User: The target is the ribonuclease P protein component from a Syntrophomonadaceae bacterium: MLNDRKNLRIRKTQQYNNIYQNGRKLTSQCVIFFVLKNNLTINRYGIVASKKVGNAVVRNKAKRRIKSIIAEIDPRLKKGYDIVLVCRPLIGKVSYDQLKKDFSAAVRKIGIC

The starting design is a 63-residue minibinder: MSEEELLYEYFHGEEKGTFIVFADDDEVPAQVLSFKEAIKYVAKLLKKGIDVTVINPGFDDNQ

Predicted structure:
């Protein structure tokens, strides 16, 4: 990305904990979503993958695929949300197209698209 | 499941720091716990047939 100072990422532990505790939770096959209204005009994202997802290569691939999906759909999403995405182990075992379908269905259920 | 099996399967041998436990039940909020609290809570949920996801922010990738 060309802008290092963009606040598109959720960085601090307290922000994550607040979102986990107060956000709307929705579990899909590949991802657990936590969605909390923020006071901004943008969406912010956090992507988390535990070691149960796989080794570092598998986890980094999962994060890259989610980032690619977010980059594609974020322009069409409602704005003003902090969104944490916790990877489930199945994410390492599905195709990109399967992941995108699962992700898109969850976004529709949450009602932010 | 024994505590040793839980430690290996869900905590990957890590006993230090803060753990976040996500129940596979959308009505159950995420819990931010010490290791001792987390392993007991995981055991409790598994006994009820509720699977879990466990993360340790200090060891799982920062995002």
């Amino acid at each position: 990305m060309l802008n290092d100072r963009k606040n598109l990422r959720i960085r601090k532990t307290q922000q994550y904990n607040n979102i986990y505790q107060n956000g709307r939770k929705l579990t899909s096959q590949c991802v657990i979503f936590f969605v909390l209204k923020n006071n901004l005009t943008i969406n912010r994202y956090g992507i988390v993958a535990s070691k149960k997802v796989g080794n570092a290569v598998v986890r980094n691939k999962a994060k890259r695929r989610i980032k690619s999906i977010i980059a594609e759909i974020d322009p069409r999403l409602k704005k003003g949300y902090d969104i944490v995405l916790v990877c489930r182990p199945l994410i390492g075992k599905v195709s990109y197209d399967q992941l995108k379908k699962d992700f898109s269905a969850a976004v529709r259920k949450i009602g932010i698209c | 499941m024994s505590e040793e099996e839980l430690l290996y399967e869900y905590f990957h041998g890590e006993e230090k720091g803060t753990f976040i436990v996500f129940a596979d039940d959308d009505e159950v909020p995420a819990q931010v716990l010490s290791f001792k609290e987390a392993i007991k809570y995981v055991a409790k949920l598994l006994k009820k047939g509720i699977d879990v996801t466990v993360i340790n922010p200090g060891f799982d990738d920062n995002q």

Where do they meet?

Advisor: The binder covers a hydrophobic patch formed by the target's Tyr20, Ile32, Phe34, Val48 and Val86, and hydrogen-bonds along the strand at Lys25 to Thr27. Positive target residues surround it, including Lys51, Lys52, Arg59, Lys63 and Arg88. Every structure and outcome here is predicted, and none is measured.

User: What happens with glutamate in place of the binder's Asp51?

Advisor: Predicted binding is essentially unchanged. Asp51, in a loop, has no steady target contact, while the longer glutamate forms a salt bridge with the target's Arg88. Other contacts shift, with no net benefit, so the starting design remains the parent sequence.

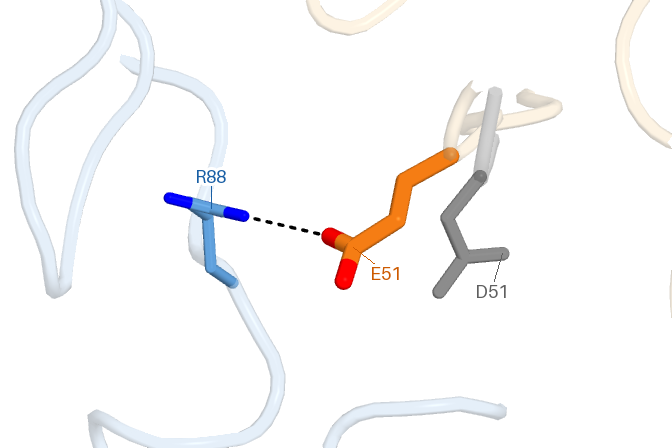
Glutamate (orange) in place of the binder's Asp51 (gray), with the target's Arg88 (blue). These views use one predicted model apiece and draw its polar contacts as dashes; only those that persist from model to model count as bonds in the text.

User: And lysine in place of Ala23, with tyrosine in place of Phe59?

Advisor: The pair reduces predicted binding and leaves no reliable pose. In the parent sequence, Ala23 on the first strand makes a backbone hydrogen bond to the target's Lys25, and Phe59 grazes the target's Lys51. Lysine beside lysine could be repulsive, but either substitution may be responsible.

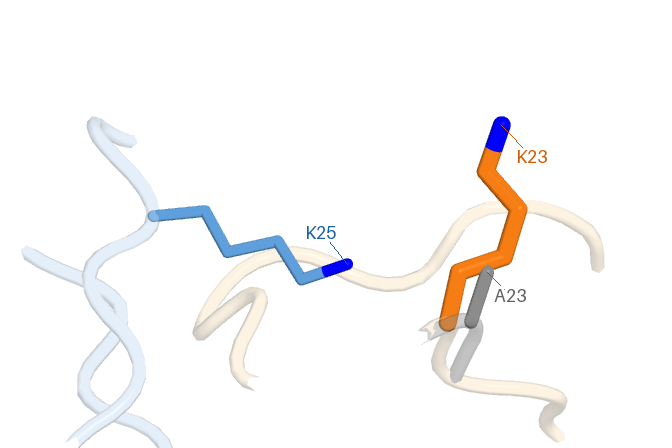
Lysine in place of Ala23, overlaid on the earlier pose beside the target's Lys25.

User: What about leucine in place of Asp61?

Advisor: Predicted binding is greatly reduced. This loop aspartate forms salt bridges with the target's Arg59 and Lys63, which uncharged leucine cannot do. That loss may be why the variant has no dependable placement.

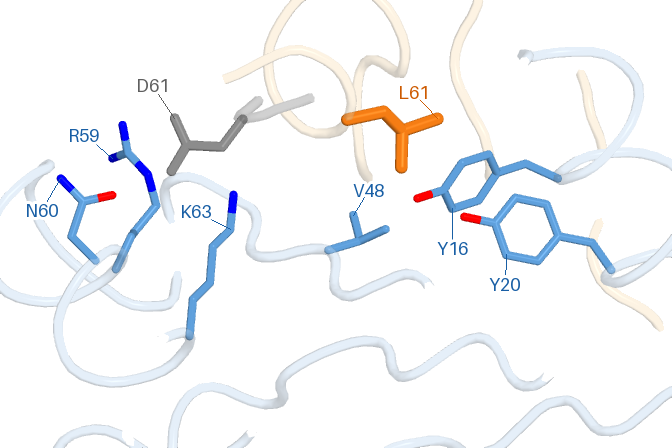
Leucine in place of Asp61, overlaid on the earlier pose near the target's Val48, Arg59 and Lys63.

User: Aspartate in place of Phe22?

Advisor: It reduces predicted binding, and the pose becomes uncertain. From the first strand, Phe22 rests against the target's Tyr20, Ile32, Phe34 and Val86. Burying a charge among those hydrophobic side chains is probably costly.

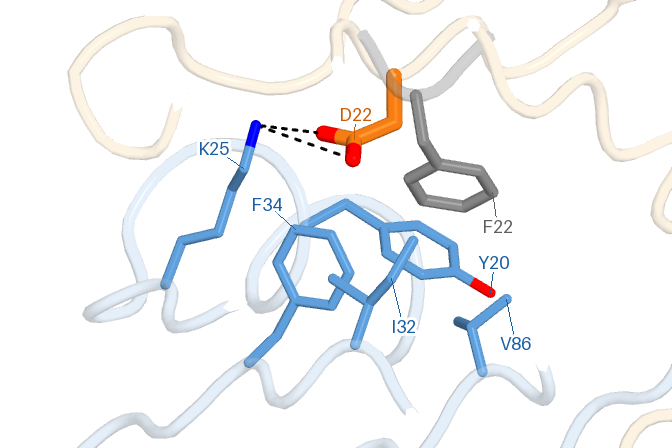
Aspartate in place of Phe22, with the target's Tyr20, Ile32, Phe34 and Val86.

User: How does isoleucine in place of Val32 fare?

Advisor: Predicted binding is improved. Valine, on the second strand, hardly reaches the target's helix residues Asn17 and Gln21, whereas isoleucine packs against both, its extra carbon apparently filling a gap. The binder's Tyr10 also gains contact with the target's Lys52. This variant becomes the parent sequence.

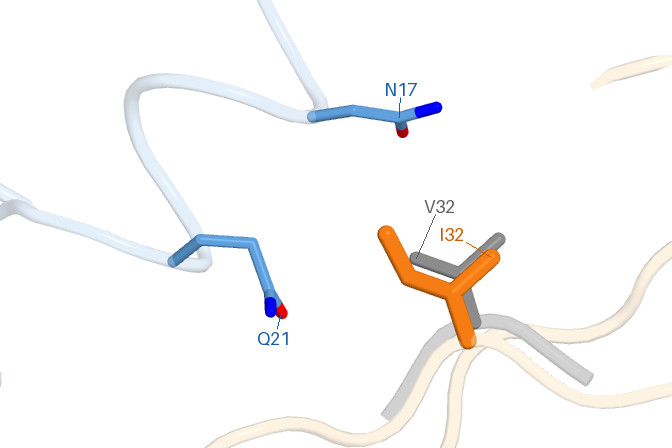
Isoleucine in place of Val32, with the target's Asn17 and Gln21.

User: Glycine in place of Glu9?

Advisor: Here predicted binding is reduced. Glu9, in the first helix, lies against the target's Lys52 and forms a salt bridge with it. Glycine keeps neither contact, and the binder's Tyr10 loses its hydrogen bond to that lysine. The lost charge pair is a likely cause, though glycine can also loosen helices.

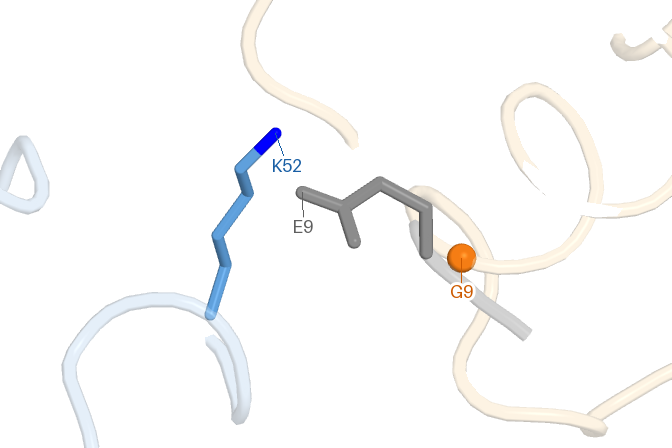
Glycine in place of Glu9, with the target's Lys52.

User: And leucine in place of Val54?

Advisor: Predicted binding is reduced, with no clear explanation in the contacts. Either side chain, on the third strand, only skims the target's Ser50. The binder's Ile55 gains contact with the target's Val86, while Tyr10 loses its hydrogen bond.

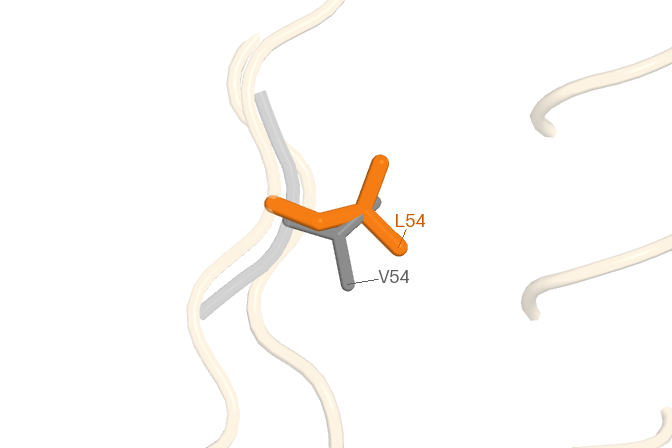
Leucine in place of Val54, with no target residue close enough to be drawn.

User: What does alanine in place of Asp24 do?

Advisor: It improves predicted binding. The loop aspartate forms a salt bridge with the target's Arg88, while alanine only brushes Arg88 and Thr27. The binder's Asp51 takes over the bridge, so perhaps one acidic partner suffices and trimming the other eases crowding. Tyr10's hydrogen bond and Phe22's contact with the target's Ile32 are lost, but Ala24 joins the parent sequence.

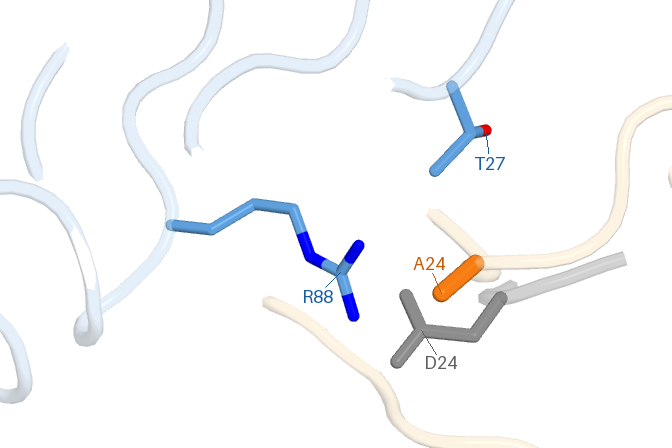
Alanine in place of Asp24, with the target's Thr27 and Arg88.

User: Methionine in place of Asp60?

Advisor: This variant has reduced predicted binding. The loop aspartate only grazes the target's Lys51, while methionine settles against the target's Val48. That new contact may not make up for removing a negative charge near so positive a surface.

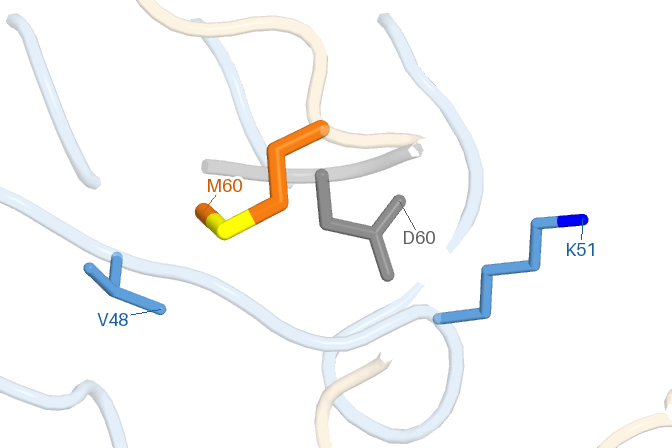
Methionine in place of Asp60, with the target's Val48 and Lys51.

User: Proline in place of Ile20, together with isoleucine in place of Ala30?

Advisor: Predicted binding is sharply reduced, and no convincing pose emerges. Ile20 normally leans on the target's Tyr20, and Ala30 on the target's Phe34. Proline could disrupt the first strand and isoleucine could crowd the loop at position 30, but their effects cannot be separated.

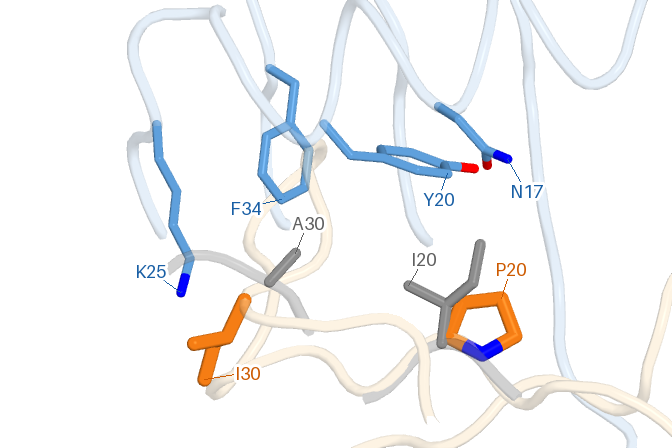
Proline in place of Ile20 and isoleucine in place of Ala30, overlaid on the earlier pose near the target's Tyr20 and Phe34.

User: How about phenylalanine in place of His12 and glutamate in place of Gln63?

Advisor: Together they greatly reduce predicted binding. His12, in a loop, packs against the target's Lys51 and Lys52 and hydrogen-bonds to the Lys52 backbone. Phenylalanine holds no steady contact, and the binder's Glu9 and Tyr10 let go of Lys52 too. At the binder's tail, glutamate turns glancing contacts into a backbone hydrogen bond with the target's Ile47, packing against its Lys63 and a salt bridge with its Lys67. The losses around Lys52 seem to outweigh these gains.

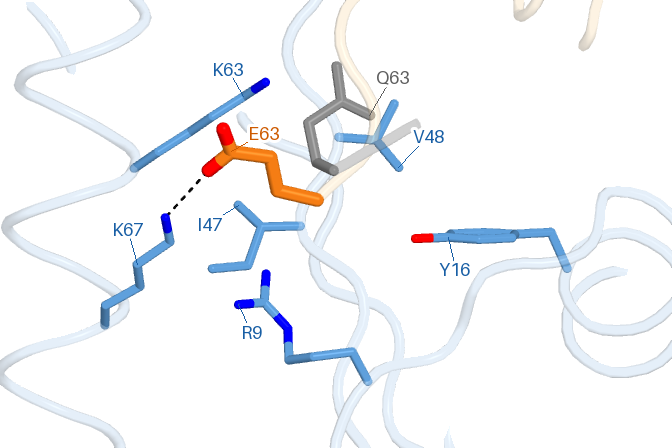
Glutamate in place of Gln63, with the target's Ile47, Lys63 and Lys67.

User: Lysine in place of Ile55, plus serine in place of Asp61?

Advisor: Predicted binding is much reduced, with no trustworthy pose. Ile55, on the third strand, covers the target's Val48 and Ser50, while Asp61 in this parent sequence only skims the target's Thr13, Tyr16 and Val48. Lysine brings charge to a largely nonpolar spot, and serine removes an acid, so both could contribute.

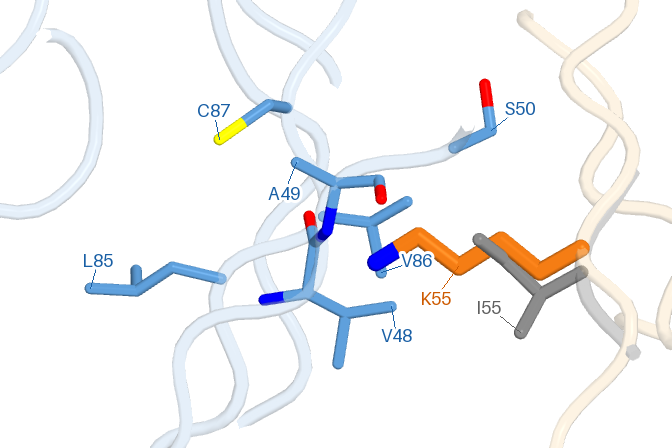
Lysine in place of Ile55, overlaid on the earlier pose near the target's Val48, Ser50 and Val86.

User: Threonine in place of His12, with aspartate in place of Ala24?

Advisor: The combination greatly reduces predicted binding. Threonine still touches the target's Lys52 but lacks histidine's hydrogen bond and its contact with the target's Lys51. The restored Asp24 finds no steady partner, and the binder's Asp51 loses its bridge to the target's Arg88. Both losses plausibly matter.

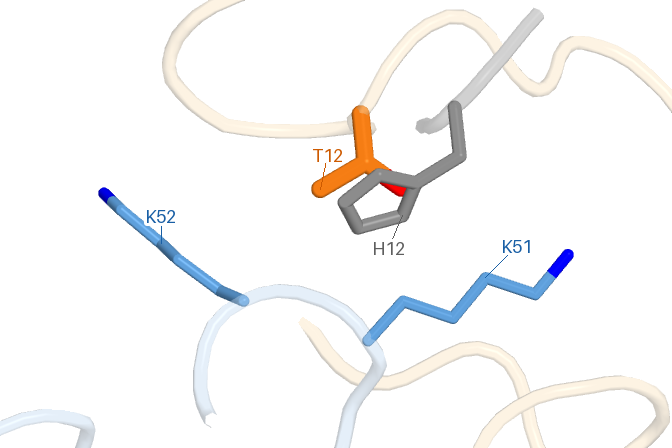
Threonine in place of His12, with the target's Lys51 and Lys52.

User: What of lysine in place of Tyr8 and leucine in place of Phe22?

Advisor: With these, predicted binding is improved. Position 8, in the first helix, has no steady target contact either way. Leucine keeps the target's Phe34 and Val86 and trades its Tyr20 for its Ile32. The binder's Ala30 now reaches that tyrosine, Ile55 shifts from the target's Ser50 to Val86, and Asp60 picks up Ser50. A smaller hydrophobic residue may let the surfaces nest better, though neither substitution appears alone. Both enter the parent sequence.

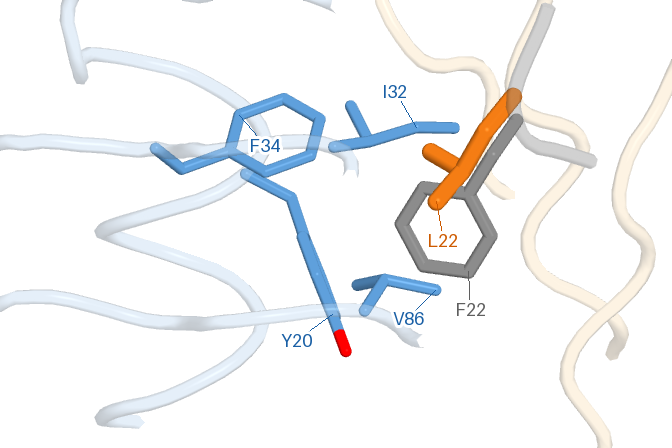
Leucine in place of Phe22, with the target's Tyr20, Ile32, Phe34 and Val86.

User: Glycine in place of His12, and methionine in place of Asp60?

Advisor: Predicted binding is reduced. Glycine gives up histidine's hold on the target's Lys52 and scarcely meets Lys51. Methionine exchanges aspartate's contact with the target's Ser50 for Thr13 and Tyr16, and the binder's Phe59 gains contact with the target's Arg59. Methionine was already unfavorable alone, so glycine's share is unclear.

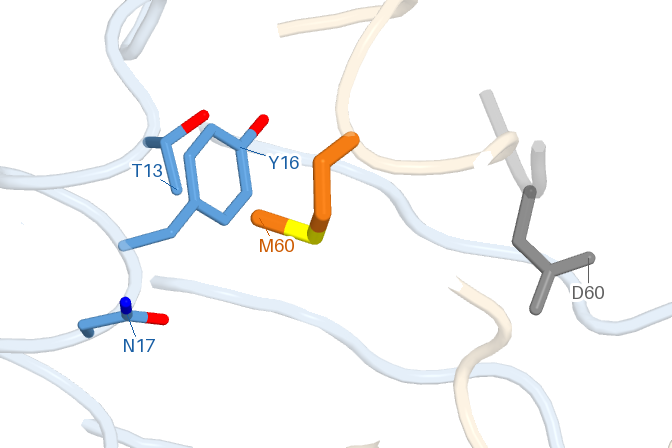
Methionine in place of Asp60 near the target's Thr13 and Tyr16, with the earlier binder overlaid on the new pose.

User: Aspartate in place of Phe59?

Advisor: That leaves predicted binding about unchanged, and the parent sequence stays. Phenylalanine rests on the target's Lys51, whereas aspartate rests on the target's Ser50, which the binder's Asp60 releases. The loop seems to trade comparable contacts.

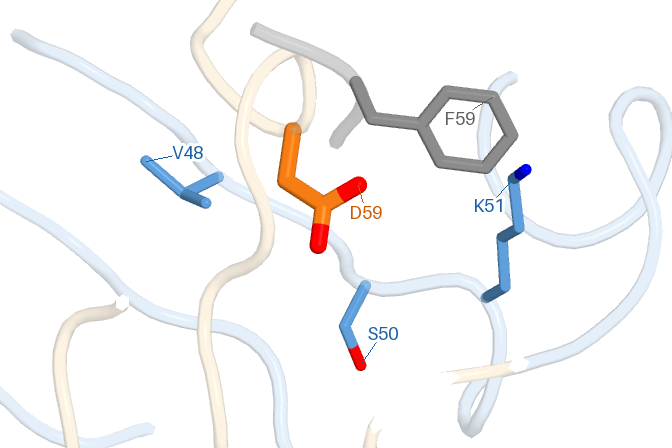
Aspartate in place of Phe59 near the target's Ser50 and Lys51, with the earlier binder overlaid on the new pose.

User: Tyrosine in place of Ala30 and tyrosine in place of Asn62?

Advisor: Predicted binding is greatly reduced. Tyr30 keeps the target's Tyr20 but swaps Phe34 for Gln21. Asn62 hardly touches the target's Ile47, while Tyr62 packs against its Tyr16 and Val48 and hydrogen-bonds to its Tyr20. The binder's Leu22, Asp26 and Ile32 each lose a contact, suggesting that the added bulk disturbs the fit despite some gains.

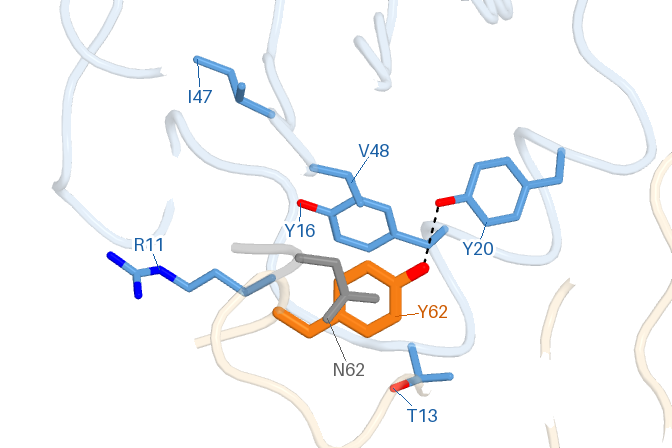
Tyrosine in place of Asn62, with the target's Tyr16, Tyr20, Ile47 and Val48.

User: Which design is best overall?

Advisor: The one carrying Lys8, Leu22, Ala24 and Ile32, with a confidently modelled interface and predicted binding greatly improved over the start: MSEEELLKEYFHGEEKGTFIVLAADDEVPAQILSFKEAIKYVAKLLKKGIDVTVINPGFDDNQ

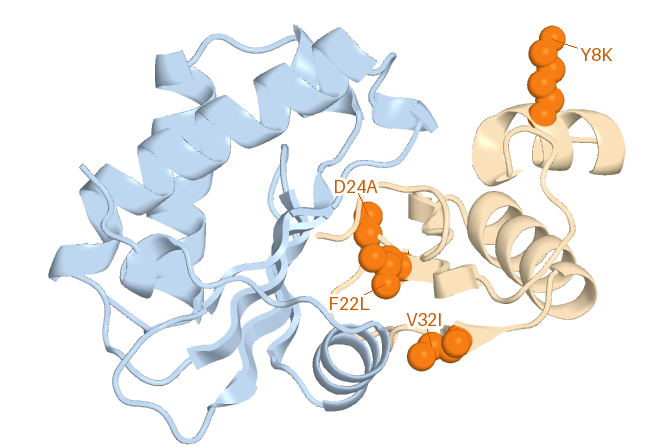
The final complex, with the target pale blue, the binder pale orange and side chains that differ from the start as orange spheres.

User: What does this target want from a binder?

Advisor: The predictions favor a snug hydrophobic center: binder Leu22 against the target's Ile32, Phe34 and Val86, Ile55 against Val48 and Val86, and Ile20 and a small Ala30 against Tyr20. Isoleucine at binder position 32 suits the target's Asn17 and Gln21.

At the edges, they favor polar partners. The binder's Glu9 and His12 hold the target's Lys52, Asp51 pairs with Arg88, and Asp61 with Arg59. Binder residues 23, 25 and 28 make backbone hydrogen bonds to the target's Lys25, and Asp26 bonds to its Thr27. Alanine suits binder position 24 better than aspartate, while position 59 accepts phenylalanine or aspartate.

They disfavor aspartate at binder position 22, glycine at 9, leucine at 54, and hydrophobic replacements for Asp60 or Asp61. Replacing His12, enlarging Ala30, or putting proline at 20 or lysine at 23 or 55 also looks risky, though those substitutions appear only in pairs.